# Nanobody design against Baculoviral IAP repeat-containing protein 3

Target, Baculoviral IAP repeat-containing protein 3 from Elysia: MASYESRLATFSHWPLDNIISREEVAQAGFFYTGDSDCTRCYCCGGGVRNWKREDNAWLEHARWFPCCALVQSTLSEELVDVVREMRKNNQKITTDSVNHELTRTQAKQNKDDQMDEMDTSRD

Starting nanobody, numbered sequentially along the chain: QVQLQESGGGLVQAGGSLRLSCAASGSISIFNIWTWYRQAPGKQREWVATMYPSGRADYASSVEGRFTLSRDNAKNTVYLQMNSLKPEDTAVYYCNLLDLSGTYWGQGTQVTVSS

The predicted pose of the binder on its target:
Amino acid sequence: MASYESRLATFSHWPLDNIISREEVAQAGFFYTGDSDCTRCYCCGGGVRNWKREDNAWLEHARWFPCCALVQSTLSEELVDVVREMRKNNQKITTDSVNHELTRTQAKQNKDDQMDEMDTSRD
Amino acid sequence: QVQLQESGGGLVQAGGSLRLSCAASGSISIFNIWTWYRQAPGKQREWVATMYPSGRADYASSVEGRFTLSRDNAKNTVYLQMNSLKPEDTAVYYCNLLDLSGTYWGQGTQVTVSS
């Protein structure tokens, strides 16, 4: 299952082509178990199911299994760190929220203290 | 907003080499996945190769060992080095960028491999 083409072949009866493509899920290291929408990473064995239209397969992989060797070798270290911090802070992991966090982090480095104060929450 | 410009296509004899470029204008995030596709007349678009944010690359079995992806982050450009070209490699080659800001396509560059 280390090859993309071998993983893609497991998706012959993938039920969610109109939700998330088999190509995206396979590209992110998953193979289809054949049961419901259950997939597993060939490298770390981590499972993801209940895929949603808004999901990015690589971000879900990094969100749930950040120590996966495939994740670490495929995504940039900075990106994995951002996802880890967002998970620690119970932030939703989507392409939009990760992009916002990366943009906010860069703006903070360029001296944008007022945005940081406004983003602070207290419970 | 990102725009992609492919270049480097042309006519080459079988066994020859070409290097395709895909340059992005504008800002792209550190989550960026670059994919080359190709489409021959009357055929479905075919995946060729993908470059991941870390610089790791995957290739279709039909091109592995002959094609190599590389990237120049300073220029927001990926390159597809195509060696040992065969007539069956003849197609329009398309660059795709998946960035956090969206998905972008180039207009394509023609590669023609004569026997």
């Amino acid at each position: 299952m280390a090859s993309y083409e071998s993983r893609l072949a497991t998706f012959s009866h993938w039920p969610l082509d109109n939700i998330i493509s088999r190509e995206e899920v396979a590209q992110a290291g998953f193979f289809y178990t054949g049961d419901s929408d259950c997939t597993r990473c060939y490298c770390c064995g981590g499972g993801v199911r209940n895929w949603k239209r808004e999901d990015n397969a690589w971000l879900e992989h990094a969100r749930w299994f950040p120590c996966c060797a495939l994740v670490q070798s495929t995504l940039s270290e900075e990106l994995v760190d951002v996802v880890r911090e967002m998970r620690k802070n119970n932030q939703k992991i989507t392409t939009d929220s990760v992009n916002h966090e990366l943009t906010r982090t860069q703006a903070k480095q360029n001296k944008d203290d007022q945005m940081d104060e406004m983003d602070t929450s207290r419970d | 907003q990102v725009q992609l410009q492919e270049s480097g296509g042309g006519l080459v004899q079988a066994g020859g080499s070409l290097r395709l470029s895909c340059a992005a204008s504008g800002s792209i995030s550190i989550f960026n996945i670059w994919t080359w596709y190709r489409q021959a007349p009357g055929k479905q678009r075919e995946w060729v190769a993908t470059m991941y944010p870390s610089g790791r690359a995957d290739y279709a079995s039909s091109v592995e060992g002959r094609f190599t992806l590389s990237r120049d982050n300073a220029k927001n450009t990926v390159y597809l080095q195509m060696n040992s070209l065969k007539p069956e490699d003849t197609a329009v080659y398309y660059c795709n960028l998946l960035d956090l800001s969206g998905t972008y396509w180039g207009q394509g560059t023609q590669v023609t491999v004569s026997s």

All structures and changes in binding described here were computed predictions, and none was checked by measurement.

1. Tyr52→Trp, in CDR2, had a strongly negative predicted effect relative to the starting design, the first incumbent. The tyrosine had rested against target Gln27, Trp58 and Thr74, whereas the variant could not be placed reliably on the target. The larger double ring may not have fitted among those residues.

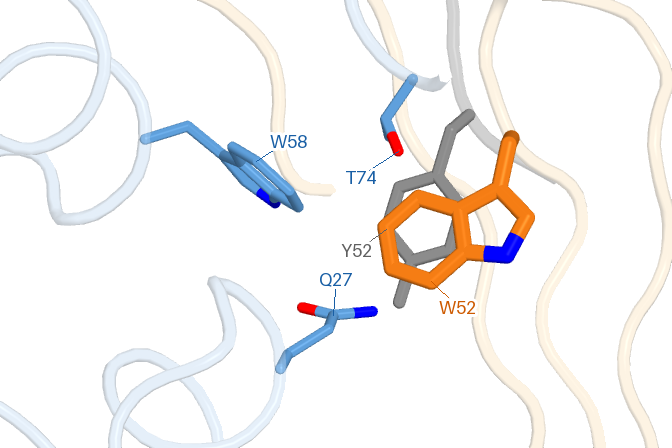
Tyr52→Trp, with the old side chain gray, the new one orange, and target Gln27, Trp58 and Thr74 blue. The close-ups each come from a single predicted structure, whose polar contacts are dashed; the text counts only contacts that most of the models share.

2. For Ile33→Val + Thr50→Met + Ser54→Ala + Ser101→Pro, spanning all three CDRs, the predicted effect was strongly negative. Ile33 had touched target Trp58, Thr50 had hydrogen-bonded to target Gln27, and Ser54 to the backbone of target Ser73 and Thr74; Ser101 had no stable partner. The variant's binding mode was uncertain. Removing hydrogen-bonding hydroxyls may have hurt, but no edit could be singled out.

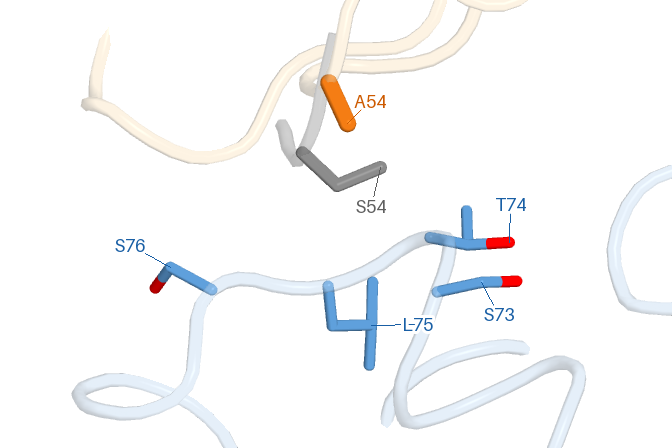
Ser54→Ala beside target Ser73, Thr74, Leu75 and Ser76.

3. Leu100→Lys, in CDR3, produced a large negative predicted effect. The leucine had lain against Thr95, Val98 and Asn99 on a target helix, and with lysine no dependable complex emerged. Burying a charge against this partly nonpolar surface was probably costly.

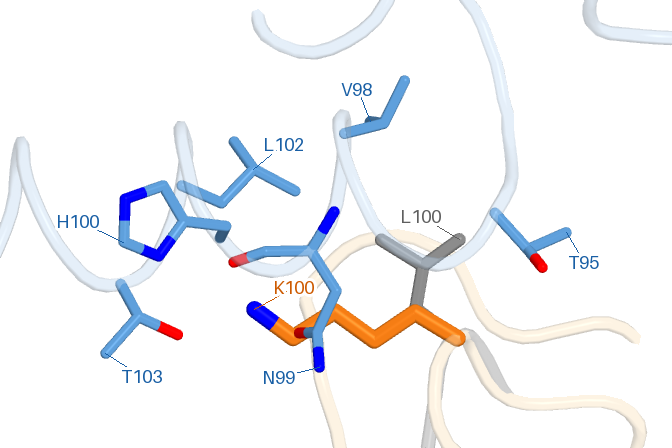
Leu100→Lys laid onto the earlier design's pose, near target Thr95, Val98, Asn99 and Leu102.

4. Thr35→Ser + Pro53→Tyr + Ser54→Asn + Leu100→Phe was strongly negative in its predicted effect. Thr35 in CDR1 had only grazed target Gln27, but the other edits altered firmer contacts: Pro53 with target Leu75, Ser54 with the target backbone, and Leu100 with the helix. Three enlarged side chains may have crowded the interface, although the variant's placement was too uncertain to show this.

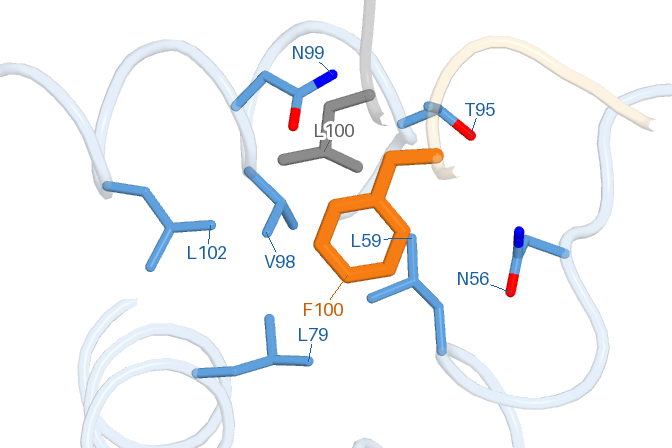
Leu100→Phe among target Leu79, Thr95, Val98, Asn99 and Leu102.

5. The predicted effect of Arg56→Asn, in CDR2, was negative. The arginine had both leaned on target Thr74 and hydrogen-bonded to it. Asparagine can also donate hydrogen bonds but was perhaps too short to reach; the variant's contacts could not be established.

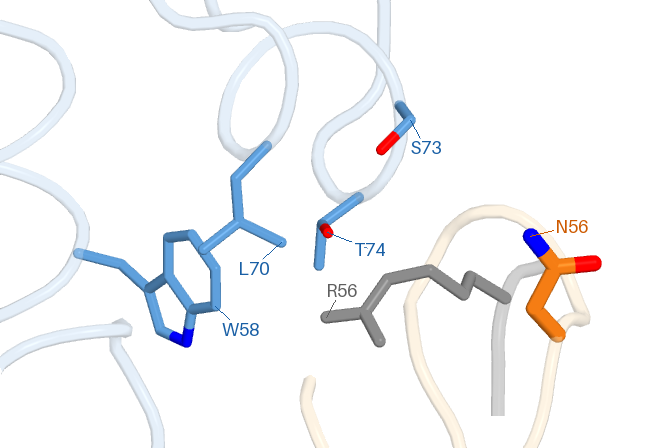
Arg56→Asn near target Trp58, Leu70, Ser73 and Thr74.

6. With Leu100→Tyr, the predicted effect was strongly negative. Leucine's fit against target Thr95, Val98 and Asn99 gave way to a poorly defined complex. Together with the lysine result, this suggested a site suited to a compact aliphatic side chain, with little tolerance for charge or a bulky polar ring.

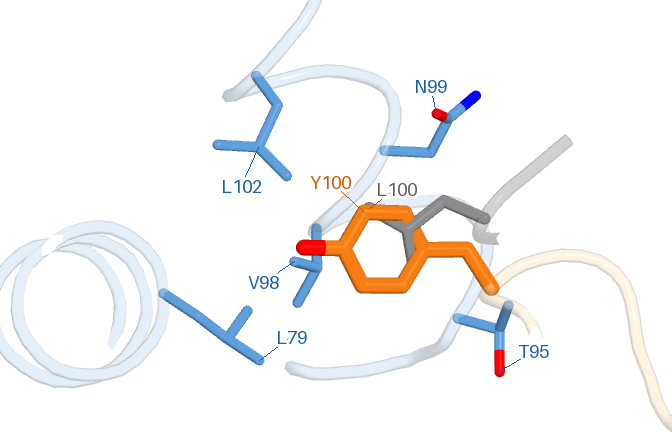
Leu100→Tyr facing target Thr95, Val98, Asn99 and Leu102.

7. Asp58→Glu, in CDR2, had a positive predicted effect. The aspartate had made no lasting contact, whereas glutamate lay against target Tyr4 and hydrogen-bonded to its backbone. One extra methylene apparently supplied the reach while preserving the charge. This variant became the incumbent.

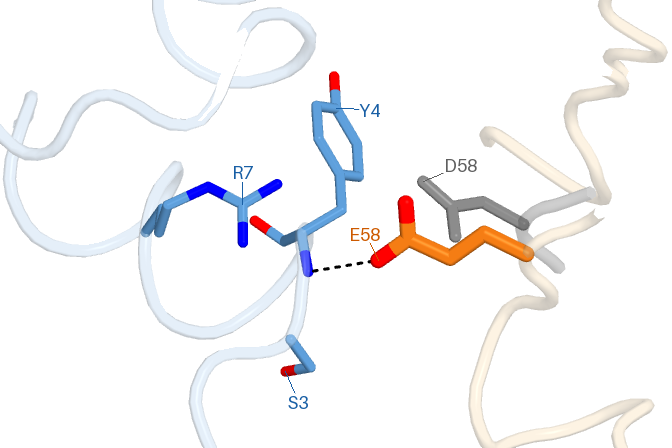
Asp58→Glu beside target Ser3, Tyr4 and Arg7.

8. For Leu98→Arg, in CDR3, the predicted effect was positive. Leucine had lacked a steady partner, while arginine packed against target Glu24 and formed a salt bridge with it. A long polar side chain seemed to suit this acidic spot, even though binder Ile33 lost its contact with target Trp58. The new incumbent carried Glu58 and Arg98.

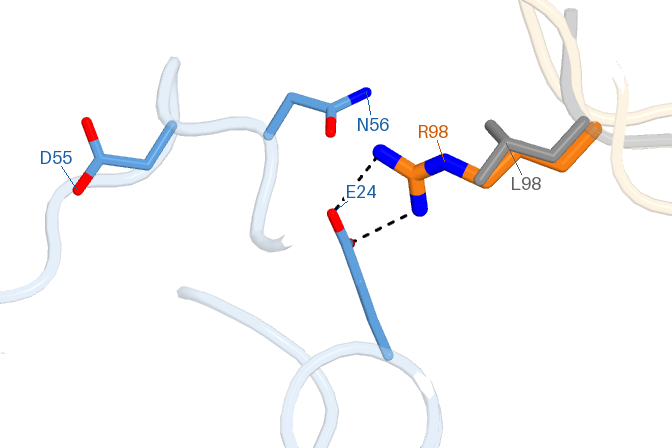
Leu98→Arg near target Glu24, Asp55 and Asn56.

9. Ile30→Leu, in CDR1, was neutral in its predicted effect. Both isomers nestled against target Glu78, Leu79 and Leu102, suggesting that this patch accepted either branching pattern. Binder Tyr52 gained a hydrogen bond to the backbone of target Gln27 without evident benefit, and the incumbent stayed.

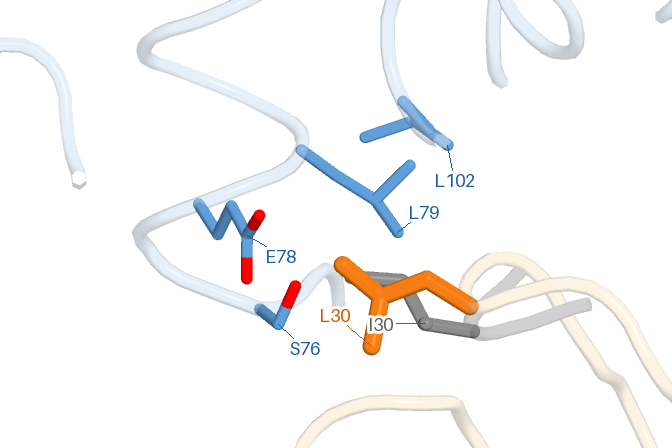
Ile30→Leu with target Ser76, Glu78, Leu79 and Leu102.

10. Ile30→Leu + Ala57→Thr + Glu58→Asp + Arg98→Leu had a large negative predicted effect. Reverting binder positions 58 and 98 removed their contacts with target Tyr4 and Glu24. Leu30 kept only target Glu78, and CDR2 position 57 had no regular partner before or after. Undoing both earlier gains was the likeliest cause, though the other edits may have contributed.

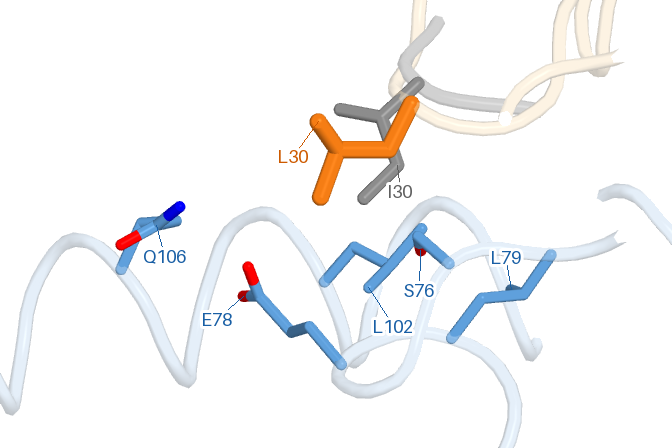
Ile30→Leu near target Glu78, Leu79, Leu102 and Gln106.

11. The predicted effect of Ser101→Leu, in CDR3, was neutral. Serine had not engaged the target consistently, and leucine merely brushed target Asn99, probably burying too little surface to matter. The incumbent was retained.

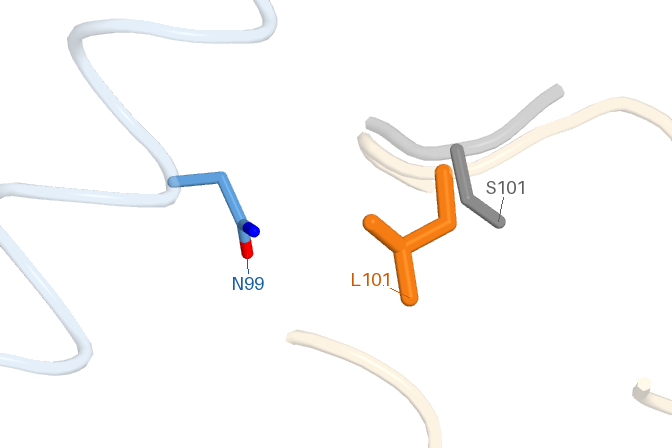
Ser101→Leu beside target Asn99.

12. Ser29→Thr + Ile30→Leu + Tyr52→Phe + Ser101→Leu gave a positive predicted effect. CDR1 position 29 skimmed target Asn99 as before, now joined by Leu101. Leu30 retained target Glu78, Leu79 and Leu102, and Phe52 retained target Gln27, Trp58 and Thr74, while binder Glu58 lost its hydrogen bond to target Tyr4. The two leucine edits had been neutral alone, which pointed to Phe52, Thr29 or the combination, but the contacts did not explain the gain. All four edits entered the incumbent.

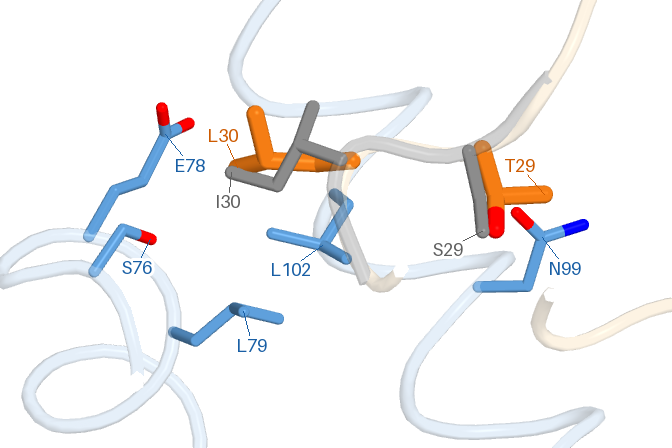
Ser29→Thr + Ile30→Leu with target Glu78, Leu79, Asn99 and Leu102.

13. Arg98→Gln had a neutral predicted effect. The salt bridge to target Glu24 disappeared, leaving only glancing contacts with target Glu24, Gln27 and Asn56. The charge pair therefore seemed dispensable when another long polar residue took the position. Arg98 remained in the incumbent.

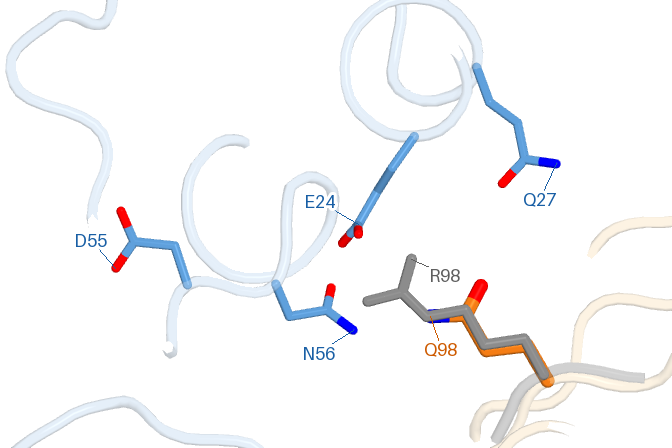
Arg98→Gln among target Glu24, Gln27, Asp55 and Asn56.

14. With Arg98→Leu, the predicted effect was negative. Leucine lost the interaction with target Glu24 and found no replacement, and the return of binder Ile33 to target Trp58 did not compensate. Since glutamine had been tolerated, polarity appeared to matter more here than positive charge.

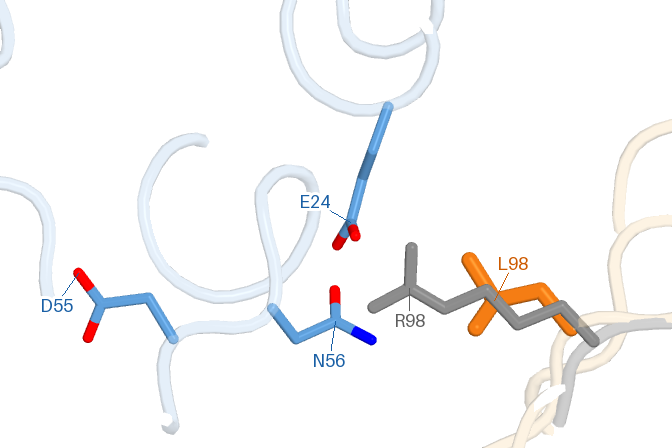
Arg98→Leu near target Glu24, Asp55 and Asn56.

15. Phe52→Thr had a strongly negative predicted effect. The ring had spanned target Gln27, Trp58 and Thr74, and without it the nanobody had no convincing position on the target. Threonine was presumably too small for a space where tryptophan had seemed too large.

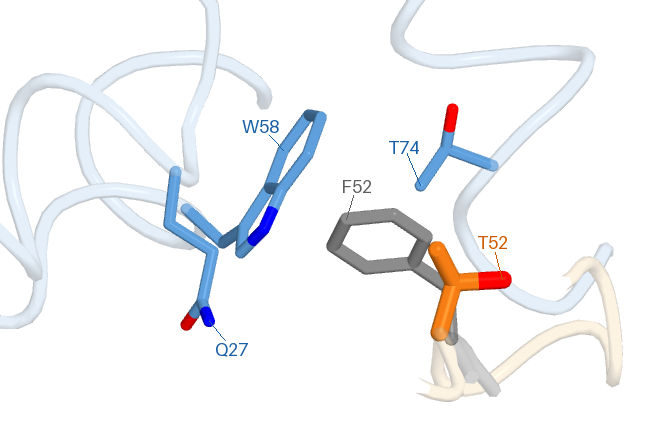
Phe52→Thr facing target Gln27, Trp58 and Thr74.

16. For Ser54→Phe, the predicted effect was negative. Serine's hydrogen bonds to the backbone of target Ser73 and Thr74, including a main-chain bond with Thr74, were replaced by faint contact. Binder Pro53 also came away from target Leu75 and Leu79, suggesting that the bulky ring displaced this part of CDR2. The incumbent stood.

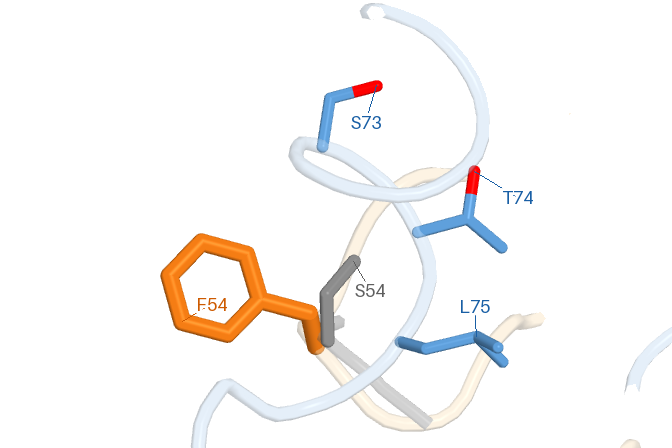
Ser54→Phe beside target Ser73, Thr74 and Leu75.

The best design was variant 12, which differed from the start by Ser29→Thr + Ile30→Leu + Tyr52→Phe + Asp58→Glu + Leu98→Arg + Ser101→Leu. Their combined predicted effect was strongly positive, and the interface was modelled with confidence.

Final sequence: QVQLQESGGGLVQAGGSLRLSCAASGSITLFNIWTWYRQAPGKQREWVATMFPSGRAEYASSVEGRFTLSRDNAKNTVYLQMNSLKPEDTAVYYCNLRDLLGTYWGQGTQVTVSS

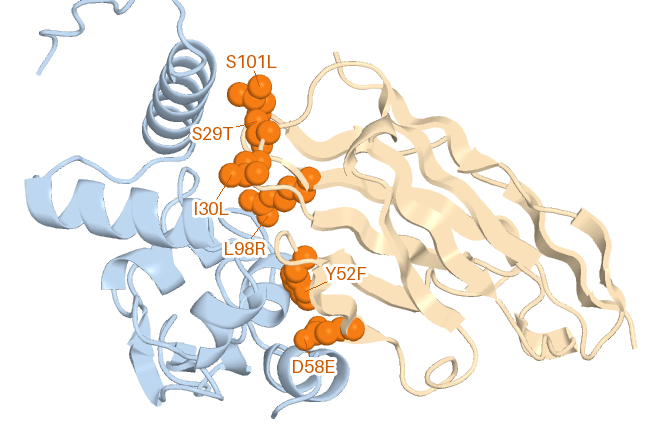
The final complex, with the target pale blue, the binder pale orange and side chains that differ from the start as orange spheres.

The predictions favored a binder with a close-fitting CDR2: a single aromatic ring at position 52 against target Gln27, Trp58 and Thr74, a small hydrogen-bonding serine at 54, and a long arginine at 56 reaching target Thr74. They also favored leucine at binder position 100, against target Thr95, Val98 and Asn99, and accepted leucine or isoleucine at 30. Binder Phe31 and Pro53 covered target Leu75 and Leu79, and framework Trp47 covered target Tyr4 and Glu5, although none of these three was tested individually.

Near target Glu24, the predictions preferred arginine or glutamine to leucine at binder position 98. Glutamate was preferred to aspartate at binder position 58, though its hydrogen bond did not persist, and position 101 took serine or leucine about equally. The binder substitutions to avoid, on these predictions, were tryptophan or threonine at 52, phenylalanine at 54, asparagine at 56, and lysine or tyrosine at 100.